Target, a DUF6457 domain-containing protein from Actinomycetes: MSELDRWVAAASAELGVPREDVAVTTVLDMARDVAHSVVRPGAPVTAYLMGLAVGRGADLTEVAERVTAMALSWTPATEQA

Starting antibody Fv: VH: QVQLKQSDAELVKPGASVKISCKASGYNFTVYLMHWVKQKPEQGLDWIGYIIPEYGVTKYNEKFKDKVTLTADKSSSTASMHLNSLTSEDSAVYFCKRGRPYSEYWGQGTTLTVSS VL: DILMTQSHKFMSTSVGDRVSITCKASQDVDYALAWYQQKPGRSPKVLIYSISKRKTGVPDRFTGSGSGTDFTLTISNVQSEDLTDYFCQQSADLPITFGVGTKLELK

The two are predicted to dock like this:
Amino acid sequence: MSELDRWVAAASAELGVPREDVAVTTVLDMARDVAHSVVRPGAPVTAYLMGLAVGRGADLTEVAERVTAMALSWTPATEQA
Amino acid sequence: QVQLKQSDAELVKPGASVKISCKASGYNFTVYLMHWVKQKPEQGLDWIGYIIPEYGVTKYNEKFKDKVTLTADKSSSTASMHLNSLTSEDSAVYFCKRGRPYSEYWGQGTTLTVSS
Amino acid sequence: DILMTQSHKFMSTSVGDRVSITCKASQDVDYALAWYQQKPGRSPKVLIYSISKRKTGVPDRFTGSGSGTDFTLTISNVQSEDLTDYFCQQSADLPITFGVGTKLELK
């Protein structure tokens, strides 16, 4: 069991979130794409935004894919013409 | 039920161009990236690139950027791959696949044979 | 480009045995390692993602392990339907790259 898995088990229990609801790989993939294509601090902020959307009833897989598509299409201000 | 249906096998002459299509059903076509993969016998798999149907954004493996053009038509939920200036090295099976690089949703494959 | 090396193109085994297929990346791929199964004339099927996570519907006899650059797919209690091709894949950096595959054959 990885240290991240151990942490997620403990944190999800503390917050009353079923461990099976925590899609770690999906969040990590999205965070990597945002960090690389947009800006590194955007990764944790976007993960929080996704949590809010899912908490309001959105499907996690679709939210993650929409955010990834947006991030990979993002034009940083330094490249705008 | 998610399904990716690819166009039929093609037999073409060197120097020609071809379009391989991938029609998506059972999900919102614009939400997921569409990847394309080339498989030659005995050589394994090469990632060609992806298209983001919502935005029309593409990313290509450098070894294919002058060979391949990816497009997506939202109204028909169809992604297409255009290959130009065909040679025998382009003979392969080509797959479309949805979403994450490790997605379980692949097209059935389209065999392209370039024969002089 | 990250090179994915599967050192054995062919491996022989018997039904009921335990076999391990190895894959080595030319640089650290973090968690972004997957294993695929492909039967002749068929599209690839993902078995394992994130090094060790089994895709839904994949039998428990398939396990993934490893870290950094060295990865293993282990098949316990090999079944006749398992005698086919297996590829590793990295998605840590573009271009996405694959191992050339290991064909598992009946001894």

The site had a largely acidic stretch from Thr25 to Asp33 and a helical stretch from Thr61 to Ser73. Heavy CDR-H1 and CDR-H2 lay along the latter, the light chain met the former, and heavy Arg100 linked them through salt bridges to Asp29, Asp33 and Glu65. Numbering is sequential along each chain, and residues not labelled heavy or light are the target's. All structures and binding effects described here were computed, not measured.

The first mutant was heavy V31W+I52V with light Y31M. Heavy Val31 had rested on Glu62 and Arg66, heavy Ile52 on Ala69 and Leu72, and light Tyr31 had hydrogen-bonded to Asp29 and the Leu28 backbone. It was predicted to grip the target less firmly than the starting design. The tryptophan added a backbone hydrogen bond to Arg66, but the valine fell short of Leu72 and the methionine made no stable contact, losses that probably outweighed the gain.

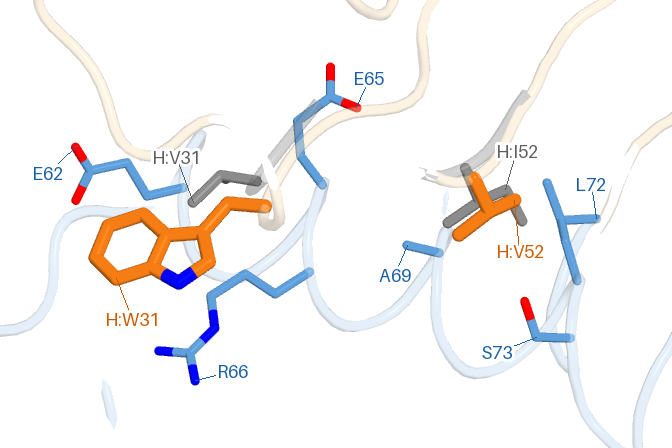
Heavy V31W+I52V near Glu62, Arg66, Ala69 and Leu72, with old side chains in gray, new ones in orange and target residues in blue. Dashes in these pictures mark polar contacts in a single prediction; a bond that most other predictions lack is treated as absent in the text.

Heavy T58A with light A32L+A92D changed a threonine that made no lasting contact and two alanines that grazed Arg32. Against the running best, binding was predicted to be about unchanged. Light Leu32 packed on Arg32 and light Asp92 formed a salt bridge with it, while heavy Tyr102 lost its hydrogen bond to Asp29. These effects may have cancelled.

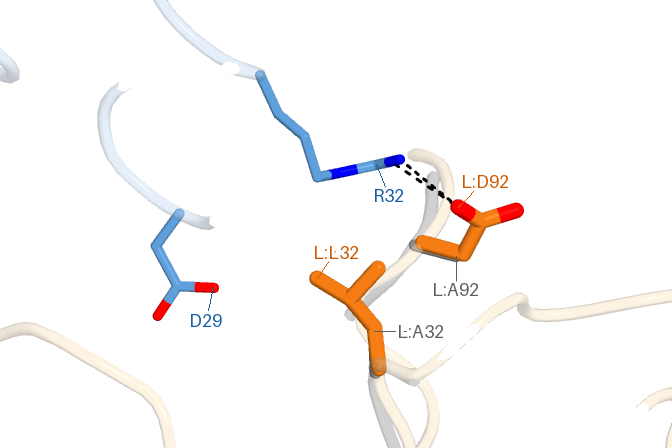
Light A32L+A92D beside Asp29 and Arg32.

In heavy G56D+V57N with light A92Y, the glycine had been free of the target, the valine against Ser73 and the alanine just within reach of Arg32. Our model estimated little change in binding. Heavy Asn57 hydrogen-bonded to Ser73 and the Leu72 backbone, and light Tyr92 lay against Arg32. The new bonds may only have replaced bonds to water.

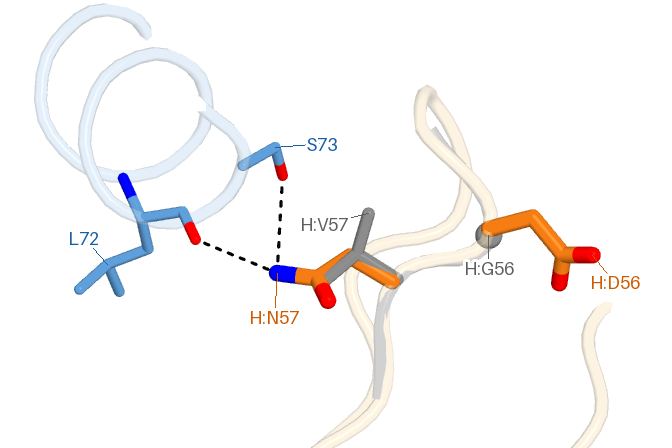
Heavy G56D+V57N beside Leu72 and Ser73.

Heavy V57N+S103N with light A92W revisited the Ser73 and Arg32 contacts and altered heavy Ser103, which had no steady partner. The prediction: a better binder, which became the running best. Heavy Asn57 bonded to Ser73, heavy Asn103 reached Thr61 and Glu65, and light Trp92 packed on Arg32, although heavy Arg100 lost its bridge to Glu65. A broad indole suits an arginine side chain, but no mutation could be credited alone.

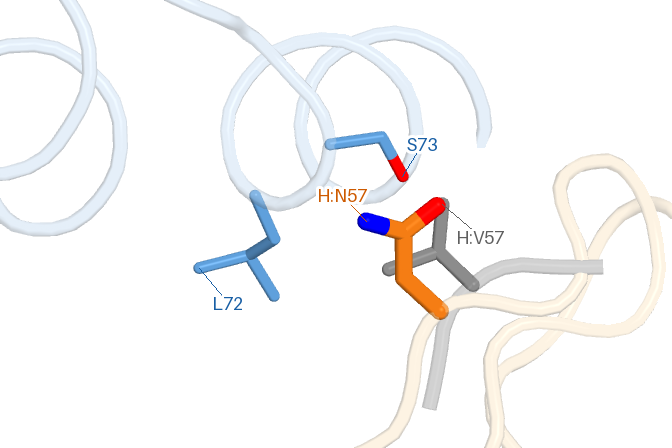
Heavy V57N beside Leu72 and Ser73.

Heavy V31S+L33F+I52G replaced the valine on Glu62 and Arg66 and two side chains covering Ala69 and Leu72. Per the model, this impaired recognition of the target. Heavy Ser31 hydrogen-bonded to Glu62 and Arg66, and heavy Phe33 spread onto Thr68, but heavy Gly52 touched nothing. Removing the isoleucine from a nonpolar patch was a likely cost.

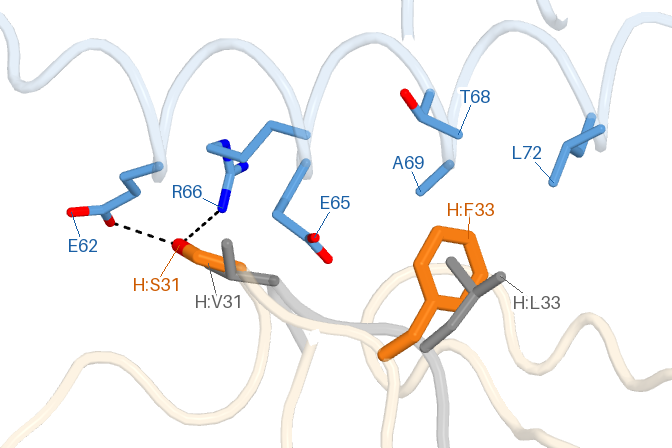
Heavy V31S+L33F near Glu62, Arg66, Thr68, Ala69 and Leu72.

Heavy I52V+Y102F with light Y49L+S50N altered the isoleucine on Ala69 and Leu72, the heavy tyrosine bonded to Asp29, and two light residues on Thr25. The mutant was predicted to grip far less firmly than the running best. The light chain kept its hold on Thr25, but heavy Val52 again missed Leu72, and Asp29 lost both the tyrosine's hydrogen bond and its salt bridge with heavy Arg100. Loosening both stretches at once may explain the large drop.

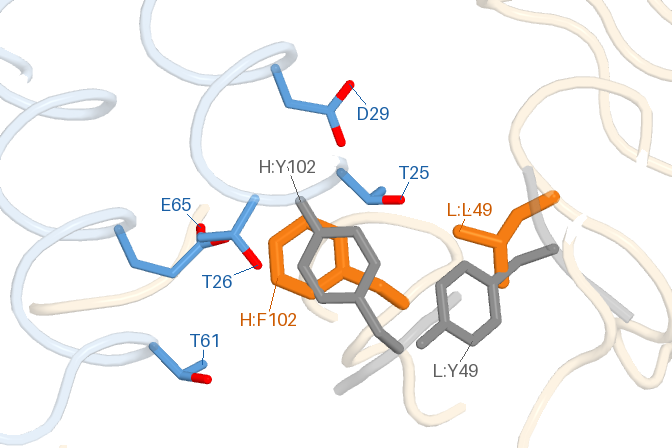
Heavy Y102F and light Y49L near Thr25, Thr26 and Asp29.

Next came heavy Y32W+P101N+Y102P with light K53Y. Heavy Tyr32 had lain on Thr61 and Glu65, heavy Pro101 had no stable contact, heavy Tyr102 met Thr25, Thr26 and Asp29, and light Lys53 sat near the like-charged Arg19. The binder was predicted to improve on the running best, and all four mutations were kept. Light Tyr53 packed on Met1, Asp5 and Val24 and hydrogen-bonded to Asp5, plausibly replacing repulsion with a new foothold. Heavy Trp32 retained its partners, while heavy Asn101 and Pro102 only skimmed the surface, so the tyrosine at heavy 102 appeared dispensable here.

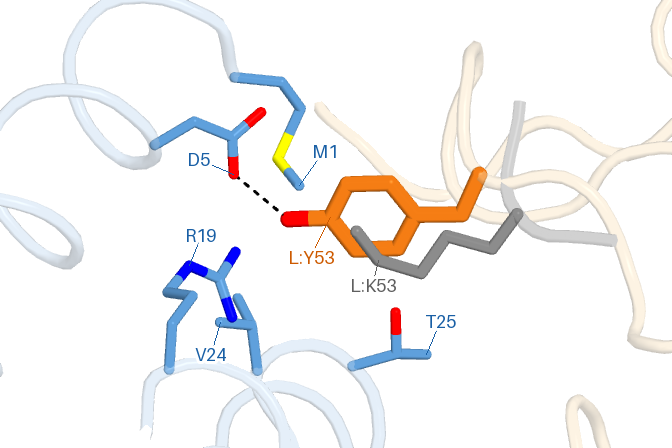
Light K53Y among Met1, Asp5, Arg19, Val24 and Thr25.

Heavy W32Y+L33I+N101F with light Y31N changed residues on Thr61 and Glu65, on Leu72, and loosely beside Thr25 and Asp29, along with the light tyrosine spanning Met1, Leu28, Asp29 and Arg32. Our model estimated greatly diminished binding. It could not place the complex reliably, so new contacts were unknown. Asparagine is probably too short to stand in for that tyrosine.

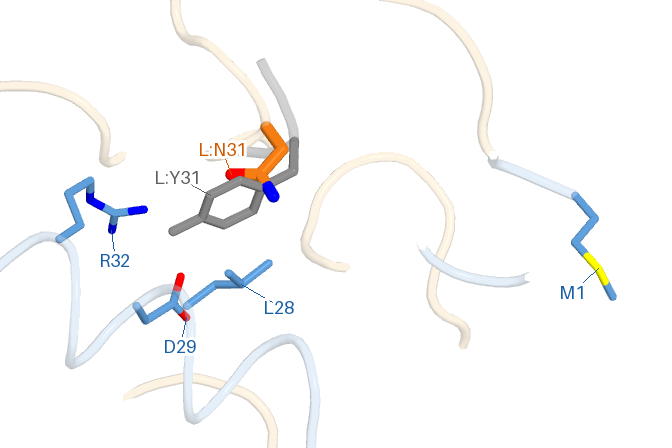
Light Y31N with Met1, Leu28, Asp29 and Arg32.

Heavy N101P with light Y53K+W92E replaced an asparagine that brushed Thr25 and Asp29, the tyrosine on Met1, Asp5 and Val24, and the tryptophan on Arg32. The predicted result: a worse binder. Light Lys53 and Glu92 formed salt bridges with Asp5 and Arg32, respectively, but the aromatic packing disappeared and the lysine again neared Arg19. Exposed ion pairs seemingly did not repay the lost surface.

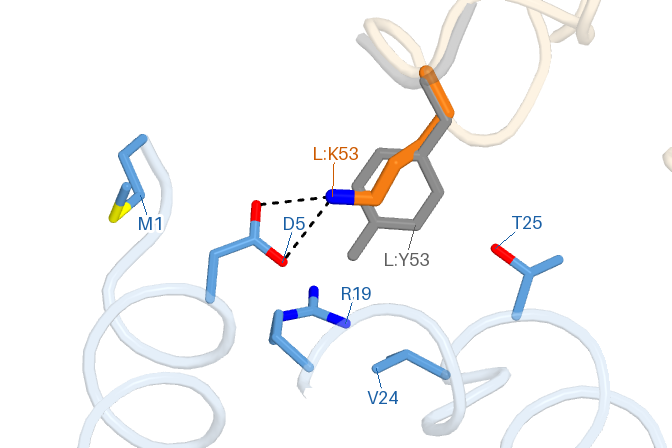
Light Y53K among Met1, Asp5, Arg19, Val24 and Thr25.

In heavy Y55I with light I51V+D93V, the tyrosine had covered Ala69, Met70 and Ser73, and the light residues had just reached Met1 and Arg32, respectively. Per the model, recognition was severely impaired. Heavy Ile55 merely grazed Ser73, neither valine held a contact, and heavy Ile52 slipped off Leu72. A long, flat ring probably covers this helix face better than a short branched chain.

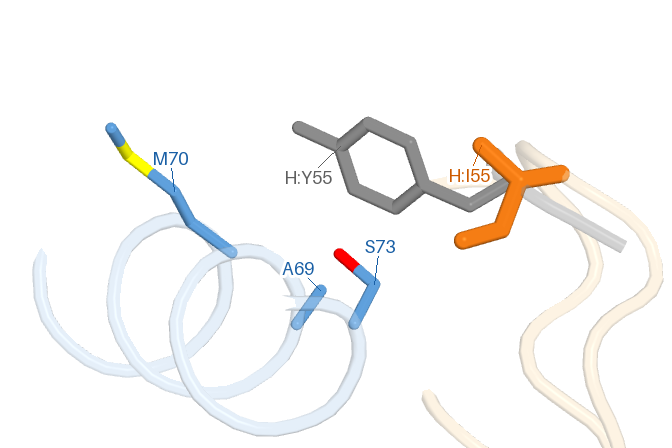
Heavy Y55I beside Ala69, Met70 and Ser73.

Heavy V31G+I52A+P102K with light W92D altered slight contacts at heavy 31 and 102, the isoleucine on Ala69 and Leu72, and the tryptophan on Arg32. The expected grip was much weaker than that of the running best. No dependable binding geometry emerged, perhaps because packing was stripped from both stretches together.

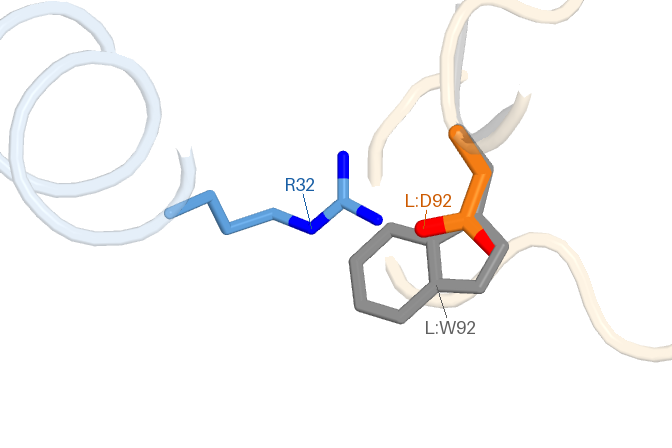
Light W92D beside Arg32, with the mutant laid onto the earlier design's pose.

Heavy V31I+N57G with light Y53I changed a valine skimming Glu65 and Ala69, the asparagine on Ser73, and the tyrosine on Met1, Asp5 and Val24. Against the running best, this was predicted to leave a poorer binder. Heavy Ile31 packed on Glu62, Glu65 and Arg66, but heavy Gly57 lost Ser73 and light Ile53 only brushed Thr25. Isoleucine lacks tyrosine's reach and hydroxyl, which probably contributed.

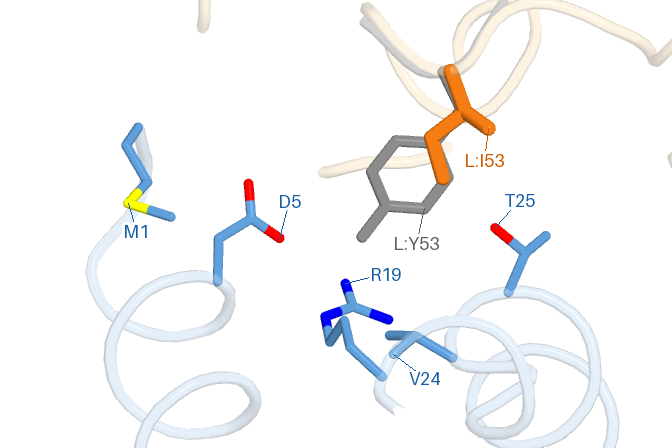
Light Y53I among Met1, Asp5, Arg19, Val24 and Thr25.

Heavy W32E+I52L+R100K replaced the tryptophan on Thr61 and Glu65, the isoleucine on Ala69 and Leu72, and the arginine engaging Asp29, Asp33 and Thr68. Our model estimated sharply diminished binding and left the orientation uncertain. A glutamate near Glu65 would be repelled, and lysine cannot share out hydrogen bonds as widely as arginine, so either could have contributed.

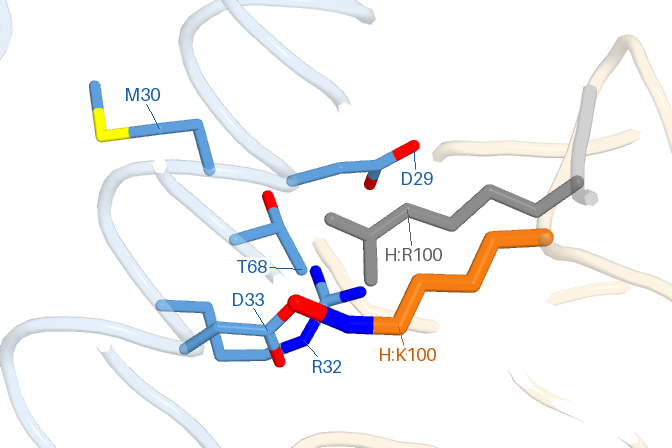
Heavy R100K with Asp29, Arg32, Asp33 and Thr68.

Heavy V31T+W32Y+N57T exchanged the valine near Glu65 and Ala69, the tryptophan on Thr61 and Glu65, and the asparagine on Ser73. The prediction: essentially no change in binding. Heavy Thr31 met Glu62, heavy Tyr32 kept the tryptophan's partners, and heavy Thr57 hydrogen-bonded to Ser73. Similar side chains appeared to do the same work, and the mutations were not retained.

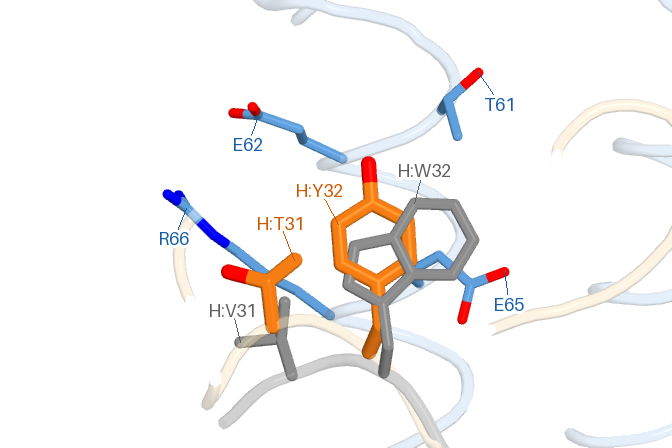
Heavy V31T+W32Y near Thr61, Glu62, Glu65 and Arg66.

Heavy Y55W+N101D with light Y31V+Y53N changed the asparagine near Asp29 and the tyrosines on the Ala69 patch, around Leu28 and Asp29, and beside Asp5. Per the model, recognition was greatly impaired. No trustworthy arrangement of the complex was found. Losing both light-chain rings and placing an acid near Asp29 were plausible causes, and the tryptophan could not be judged separately.

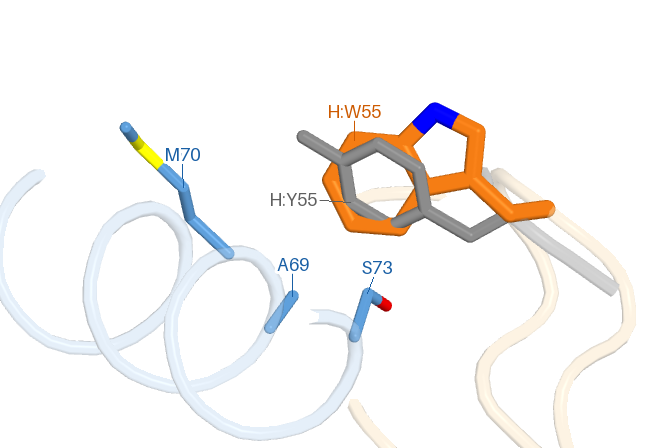
Heavy Y55W with Ala69, Met70 and Ser73.

Heavy E54Q+G56D with light I96P involved only residues without a steady target contact. The mutant was predicted to grip more firmly and became the running best. The new side chains also stayed clear of the target, while heavy Val31 settled on Glu65 and heavy Leu33 gained a backbone hydrogen bond to it and shifted from Leu72 to Ala69. Direct contacts by the mutated residues did not explain the gain, which may have reflected altered loop shape.

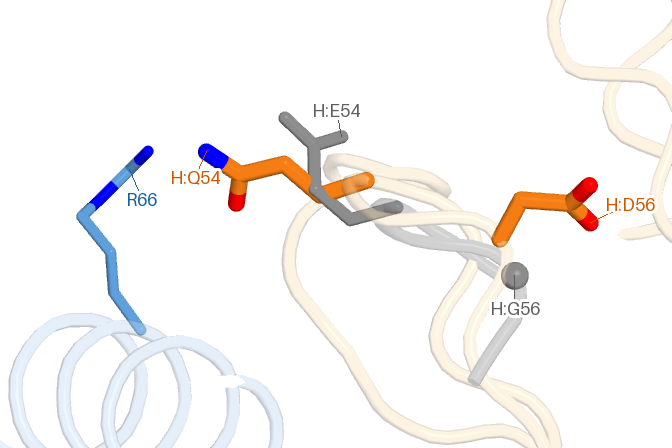
Heavy E54Q+G56D with Arg66.

Light Y31F+Y49F+S91N altered the tyrosine bonded to Asp29 and packed on Met1, Leu28 and Arg32, the tyrosine on Thr25, and a serine grazing Arg32. Against the running best, it was predicted to be a far poorer binder. Light Phe49 stayed on Thr25 and light Asn91 made a backbone hydrogen bond to Arg32, but light Phe31 lost the Asp29 bonds and nearly all its packing. This suggested that the hydroxyl held the ring in place.

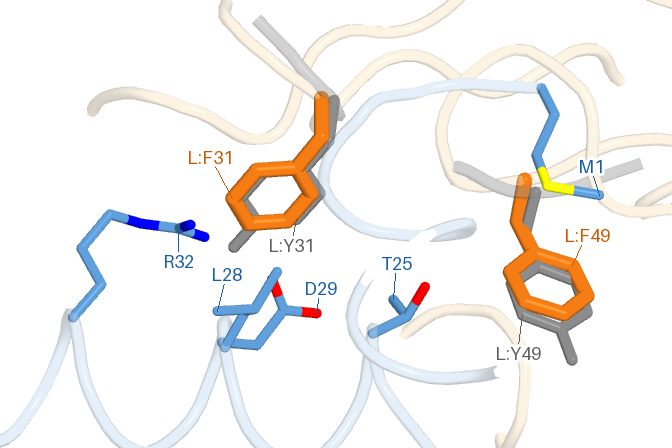
Light Y31F+Y49F near Met1, Thr25, Leu28, Asp29 and Arg32.

The best design overall carried heavy Y32W+E54Q+G56D+V57N+P101N+Y102P+S103N and light K53Y+A92W+I96P. It was predicted to bind far better than the start, through a confidently modelled interface.

Final design: VH: QVQLKQSDAELVKPGASVKISCKASGYNFTVWLMHWVKQKPEQGLDWIGYIIPQYDNTKYNEKFKDKVTLTADKSSSTASMHLNSLTSEDSAVYFCKRGRNPNEYWGQGTTLTVSS VL: DILMTQSHKFMSTSVGDRVSITCKASQDVDYALAWYQQKPGRSPKVLIYSISYRKTGVPDRFTGSGSGTDFTLTISNVQSEDLTDYFCQQSWDLPPTFGVGTKLELK

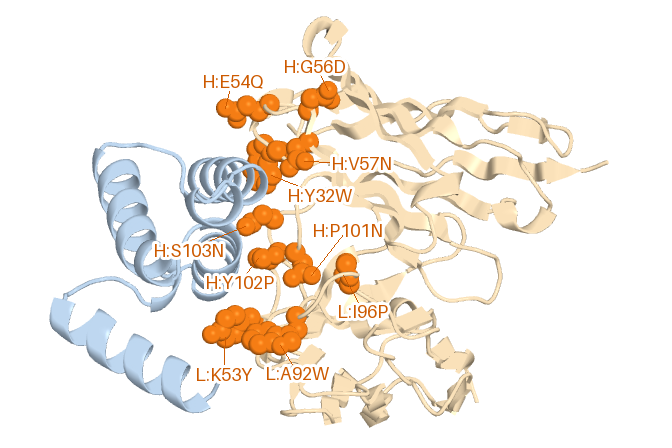
The final complex, with the target in pale blue, the binder in pale orange and side chains that differ from the start as orange spheres.

The predictions favored a binder that held both stretches of the site, although mutations always came in groups and individual roles remained inferences. Around Asp29 and Asp33, they favored arginine at heavy 100 and tyrosine, hydroxyl included, at light 31. Tyrosine at light 53 extended the interface to Met1, Asp5 and Val24, tryptophan at light 92 covered Arg32, and light Tyr49 and Ser50 held Thr25. Along the other helix, they favored tyrosine or tryptophan at heavy 32, isoleucine at heavy 52, tyrosine at heavy 55, and a small polar side chain at heavy 57 for Ser73. Heavy 31 and 102 appeared more permissive. The predictions argued against shortening heavy Ile52, replacing the tyrosines at light 31, light 53 or heavy 55, putting a positive charge near Arg19, and trading aromatic packing for exposed salt bridges.